The target is the internal region domain of a signal transduction histidine kinase protein from Segatella copri. The site is a mostly helical surface, with exposed aromatic and aliphatic side chains bordered by charged ones. The binder is an 89-residue minibinder that lays two helices against it.

Target sequence: MVADLIEENPVQAESFTLKFSEIYRYVVTHLDDEMVPVYEEIHFVKNYCELQEISSPHTIHVEIAEELERCKNKTLPLAIQMMVENAIKHNCHTKEAPLSISIYRQDEYVIVRNVLNPIKCSLPTTQKGLANLRQRYKQIGKELIVSNDDKYFVVKLPIL

Starting binder: MKEERERRELEERIRKEEKGIEKLERLKDRLKEFLEELKEKSKKSNSETLELFIDFLESLVSQIKEFIKALERNKKNREEFLEEARGEN

Modelled complex:
């Protein structure tokens, strides 16, 4: 509850408003697009993560490879964002045991990898969202790849 | 003197939290209006991209609500602290 007394000031509300405007812009800009540049998705993810930091400081650590901020290859709208949301939704994240997410490029994929710390009794809603996303990539001749072991959950998102 | 400075700082934080809550409430309302527009568009379309945006925005509205609740709780805690300092002992 450290954020309770310190992090809710007018400067943060202003920052929150600016991040919200960027999210709104992304949605309006790409509403009818079948594909978006990776750098647009990365900008969107960074804004989202900053919103999470305002509301729950130091509970989520996201590392994004710098080259992705200029990556003009395209992928499905919200694909990277959805994997970040799934990581947050299905894994414990506290100041004592923060969630770590890595986003980087490997060949013709953007990799989203998170450290596993599953929420007990979590529903497998990721499975439905992943199945939908996999089908959408398949329709454009690409394969979404998912793997995990005891430590990591890894999604490889095709880029064009 | 120290107590008066601490009281003034706490009162200022309460005002800032109130202002922040008001901004977030307005943002939430605008987002809900936008969400309704997208839902109406979705009834006329089979766009999977639109459905994903709708799902994301619904999640975001929920998160804003929780953030507002947290700010309101913090404001209430600060108000109760001021009442104790004032009404005392």

All structures and binding changes here are computed predictions, not observations. Swaps always refer to the binder, and each mutant is built on and compared with the working design, meaning the best so far.

## Mutant 1: T49R

With T49R, predicted target binding is greatly enhanced. On binder helix 2, the threonine touches target P77 and hydrogen-bonds to R136. Arginine stays against target R136 but also reaches an acidic loop, forming salt bridges with D32 and E34 and a hydrogen bond to the L31 backbone. Its length and positive charge probably explain the gain. This becomes the working design.

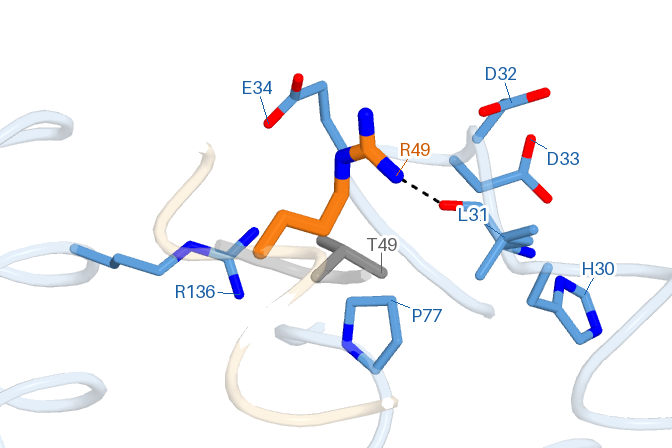
T49R near target L31, D32, E34 and R136, with the old side chain gray, the new one orange and target residues blue. The close-ups each come from a single predicted structure, whose polar contacts are dashed; the text goes by what most predictions agree on, which may be fewer bonds.

## Mutant 2: E17H+F34Y+R78A

The binder bearing E17H+F34Y+R78A is predicted to engage the target less tightly than the working design. H17 picks up target I6, and Y34 adds target V28 to its Y24 contact. A78, however, gives up arginine's salt bridge to target E8 and its hydrogen bonds to the L5 and E8 backbone. That is the likeliest cost, though the swaps are not separated.

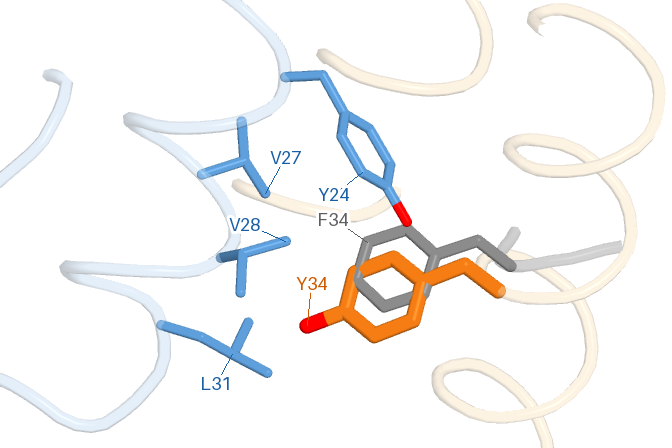
F34Y beside target Y24, V27 and V28.

## Mutant 3: E17I+L31N+K41A

The E17I+L31N+K41A form is expected to grip the target less tightly. All three sit on helix 1. I17 settles against target P10, but N31 keeps only F20 of leucine's two aromatic partners, and A41 drops the salt bridge to target D32. Losing that charge pair may matter most.

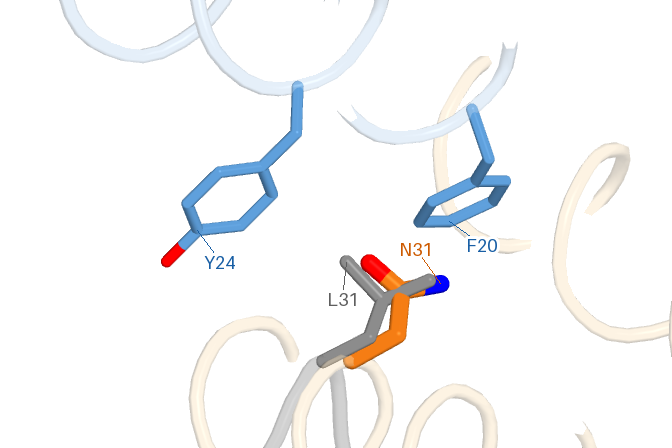
L31N beside target F20 and Y24.

## Mutant 4: F56R

After F56R, predicted affinity is far lower. The phenylalanine on helix 2 fills a pocket lined by target I23, V27, F44, Y48, L78, Q81 and E85. The mutant cannot be placed reliably, so its contacts are unknown, but putting a charge in this largely nonpolar pocket is presumably costly.

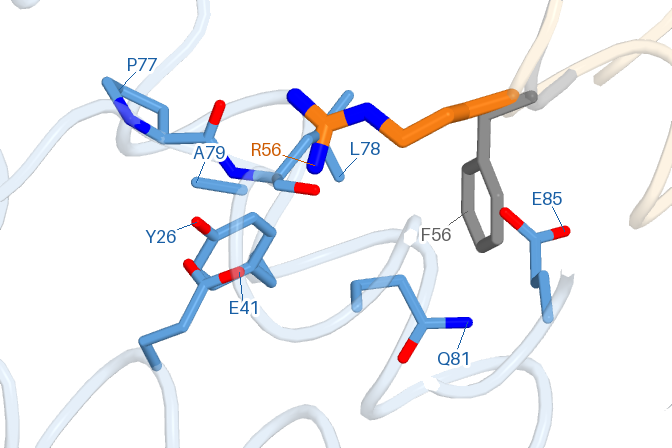
F56R laid onto the working design's pose, near target L78, Q81 and E85.

## Mutant 5: E48V

With E48V, modelled binding is roughly preserved. A backbone hydrogen bond to target N132 gives way to valine resting against N132 and R136. The acid seems dispensable at this spot on helix 2, and the working design stays.

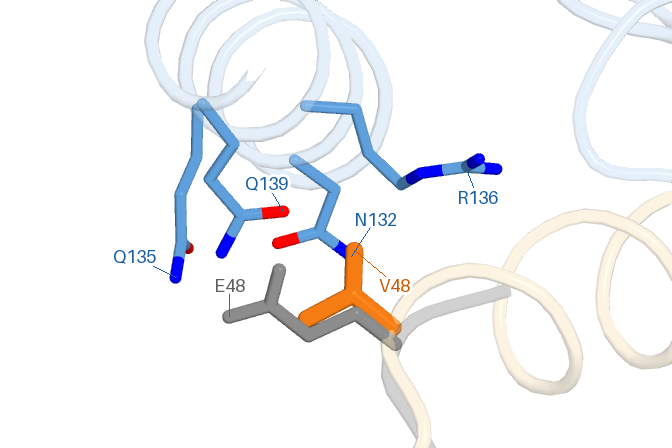
E48V beside target N132 and R136.

## Mutant 6: R13Y+L52E+F81V

The binder bearing R13Y+L52E+F81V is predicted to engage the target far less tightly. E52 forms a salt bridge with target R136 but leaves N132 and L133. Y13 loses the hydrogen bond to the target I6 backbone, and V81 no longer reaches target V2 and L5. The new charge pair apparently cannot cover these combined losses.

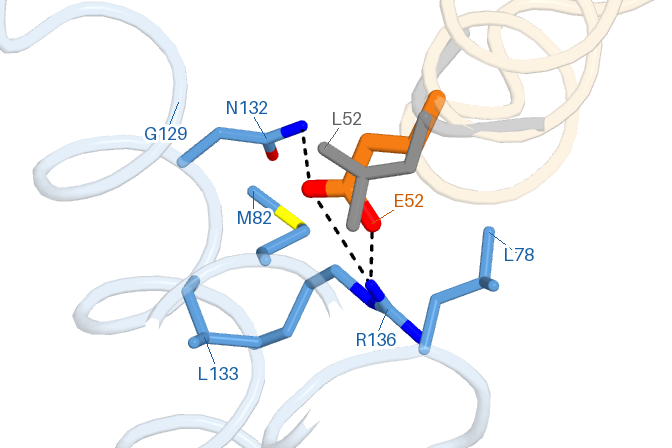
L52E among target M82, L133 and R136.

## Mutant 7: L24F

The L24F form has a much weaker computed grip. Leucine on helix 1 fits against target A13, F16 and T17. Phenylalanine keeps the first two, while binder F67 and L71 lose their contacts with target Q12 and A13, respectively. I suspect the ring is too bulky and disturbs the neighboring helix.

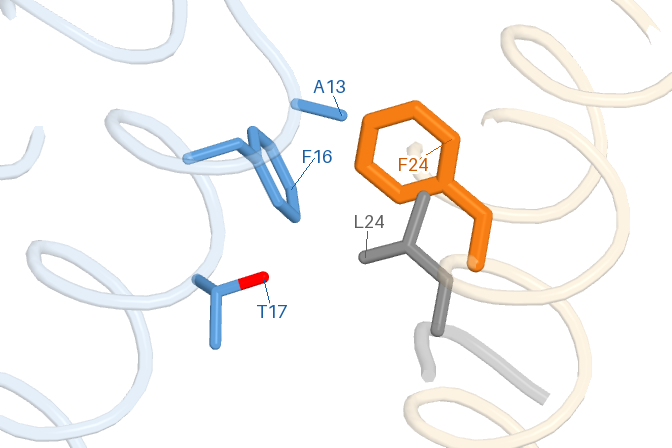
L24F against target A13, F16 and T17.

## Mutant 8: E9K

After E9K, predicted affinity is about the same. Glutamate, early in helix 1, touches target I6, whereas lysine finds no lasting partner. Tolerating a charge reversal suggests this position contributes little. The swap is not kept.

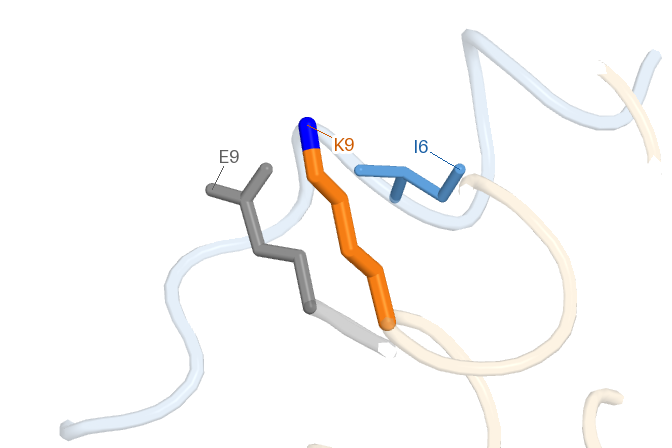
E9K near target I6.

## Mutant 9: L27Q+L31S+N74D

With L27Q+L31S+N74D, predicted binding is enhanced. Q27 retains leucine's contact with target F20 and adds hydrogen bonds to S21 and the T17 backbone. S31 keeps target F20 but loses Y24, and D74 puts a negative charge near target E8. Glutamine satisfying polar groups beside the aromatic patch is the most plausible benefit, although it is never tested alone. All three swaps enter the working design.

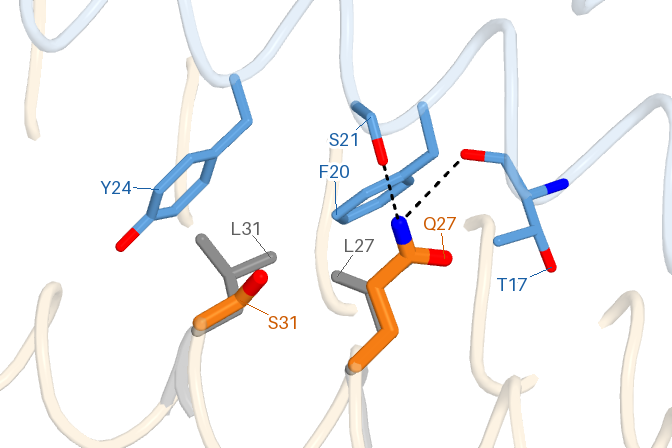
L27Q and L31S along target T17, F20, S21 and Y24.

## Mutant 10: R49K+L52N+D74S

The binder bearing R49K+L52N+D74S is expected to engage the target about as tightly as the working design. K49 loses the salt bridge to target D32 but hydrogen-bonds to the L31 and D33 backbone. N52 trades packing on target N132 and L133 for hydrogen bonds to R136 and the G129 backbone. S74 replaces the repulsion from target E8 with a hydrogen bond. Gains and losses may cancel, and nothing is carried forward.

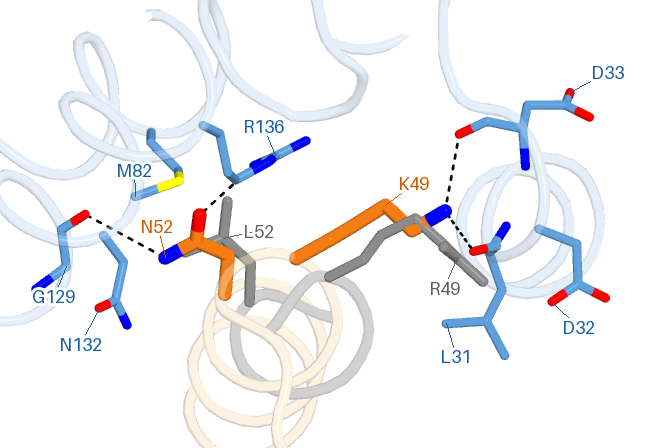
L52N and R49K near target L31, D33, G129 and R136.

## Mutant 11: Q27M+F56Q+R78V

The Q27M+F56Q+R78V form is predicted to grip far less tightly. M27 covers the same target residues without the hydrogen bonds, and V78 lets go of target L5 and E8. Q56 hydrogen-bonds to target Q81 but loses I23, V27, Y48 and E85. Blame is shared, though the result agrees with F56R in suggesting that the pocket prefers a large nonpolar group.

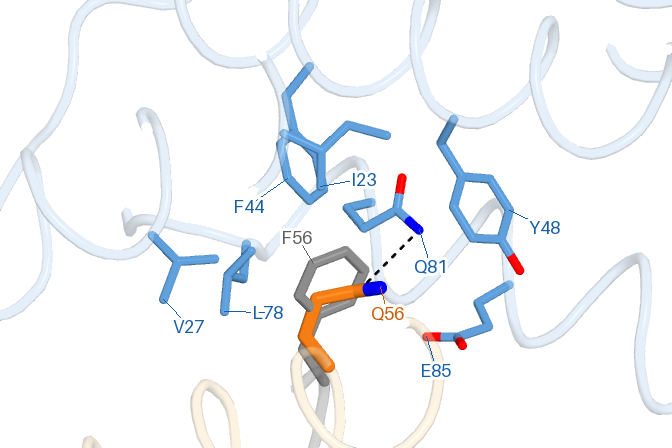
F56Q among target F44, Y48, L78 and Q81.

## Mutant 12: F53M

After F53M, computed affinity is lower. The ring on helix 2 spans target V27, H30, L31, P77 and L78, while methionine reaches only L31 and L78. Being hydrophobic seems insufficient here without the ring's breadth.

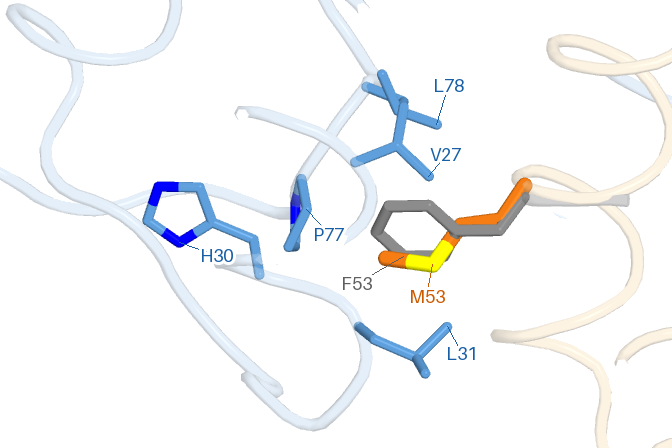
F53M beside target V27, H30, L31, P77 and L78.

## Mutant 13: L71F+D74Y+F81M

With L71F+D74Y+F81M, predicted binding is greatly diminished. F71 extends from target A13 to V11, Q12 and F16, and Y74 removes the repulsion from target E8 without finding a partner. M81 keeps target L5 but loses M1 and V2. The contacts do not clearly explain so large a drop, though crowding is possible, since binder L24 also loses target A13.

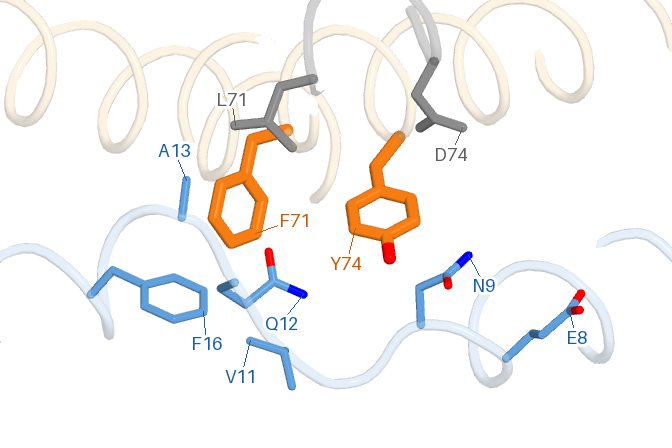
L71F and D74Y near target E8, Q12, A13 and F16.

## Mutant 14: L24Q+Q63S+I64L

The binder bearing L24Q+Q63S+I64L is modelled as engaging the target far less tightly. Q24 hydrogen-bonds to target T17 but abandons A13 and F16. S63 loses the hydrogen bonds to target Y48 and Q52, while L64 keeps isoleucine's partners, target F16 and F20. The first two swaps are therefore the stronger suspects.

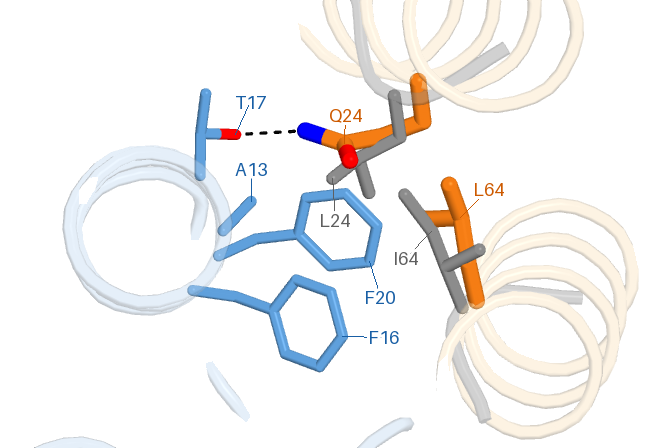
L24Q and I64L near target A13, F16, T17 and F20.

## Mutant 15: E6K+L52K+F67H

The E6K+L52K+F67H form is expected to have a much looser grip. K6 leaves target V2, K52 holds only target M82, and H67 keeps target F16 but loses Q12 and I54. Unlike asparagine at 52, lysine adds no hydrogen bonds to offset its lost packing, and it may be repelled by target R136. No single swap can be held responsible.

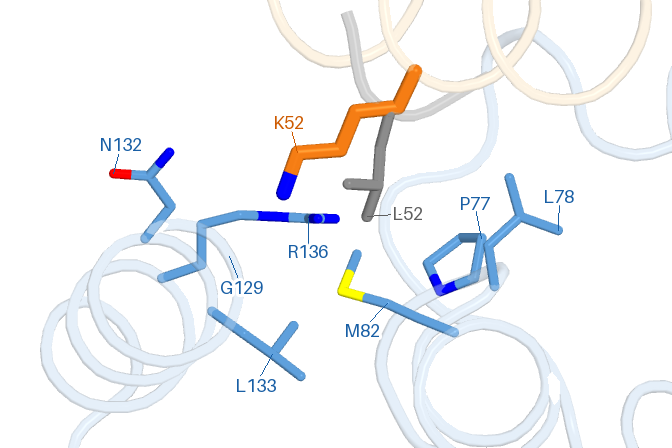
L52K near target M82, L133 and R136.

## Mutant 16: F34R+R49Y+F67V

After F34R+R49Y+F67V, predicted affinity is far lower. R34 loses target V28, and V67 retains only target F16. Y49 lies against target P77 and R136, much like the original threonine, without bonding to the acidic loop. That plausibly undoes the earlier gain, with the two lost phenylalanines adding to the cost.

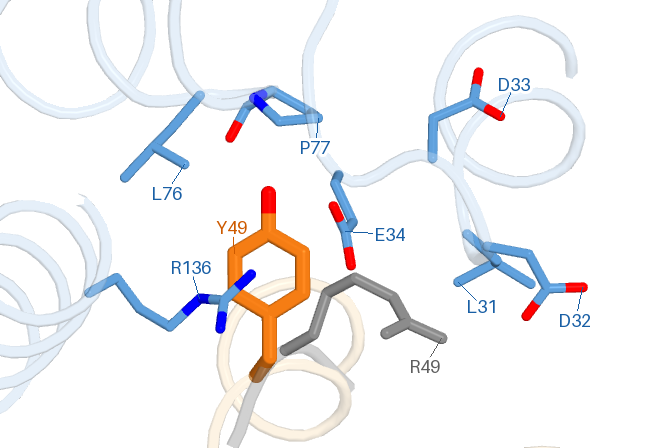
R49Y near target D32, P77 and R136.

## What this target wants

The best design overall is mutant 9, carrying T49R+L27Q+L31S+N74D. It is predicted to bind far better than the start, with a confidently modelled interface.

Final binder: MKEERERRELEERIRKEEKGIEKLERQKDRSKEFLEELKEKSKKSNSERLELFIDFLESLVSQIKEFIKALERDKKNREEFLEEARGEN

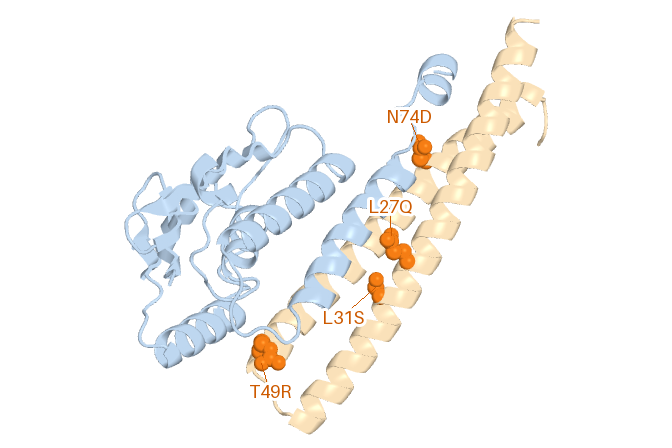
The final complex, target pale blue and binder pale orange, with side chains that differ from the start as orange spheres.

The predictions favor a closely fitted hydrophobic center: binder F56 in the pocket around target F44 and Y48, F53 across target V27 and L78, and a leucine-sized side chain at 24 against target A13 and F16. Single swaps support all three. Binder F67 and F81 also look worth keeping, but they change only in combinations.

Around that center, the predictions favor long polar side chains with specific partners. The clearest is arginine at 49 reaching the target's D32 loop, where lysine may also serve. Grouped swaps point to binder Q27 at target T17 and S21, K41 at D32, Q63 at Y48 and Q52, and R78 at the L5 backbone. Binder positions 9 and 48 appear tolerant, and D74 may simply be a passenger.

Avoid charged or polar side chains at 56, extra bulk at 24, a slimmer residue at 53, and probably charges at 52. A new salt bridge or hydrogen bond is no assurance of better predicted binding when it costs packing.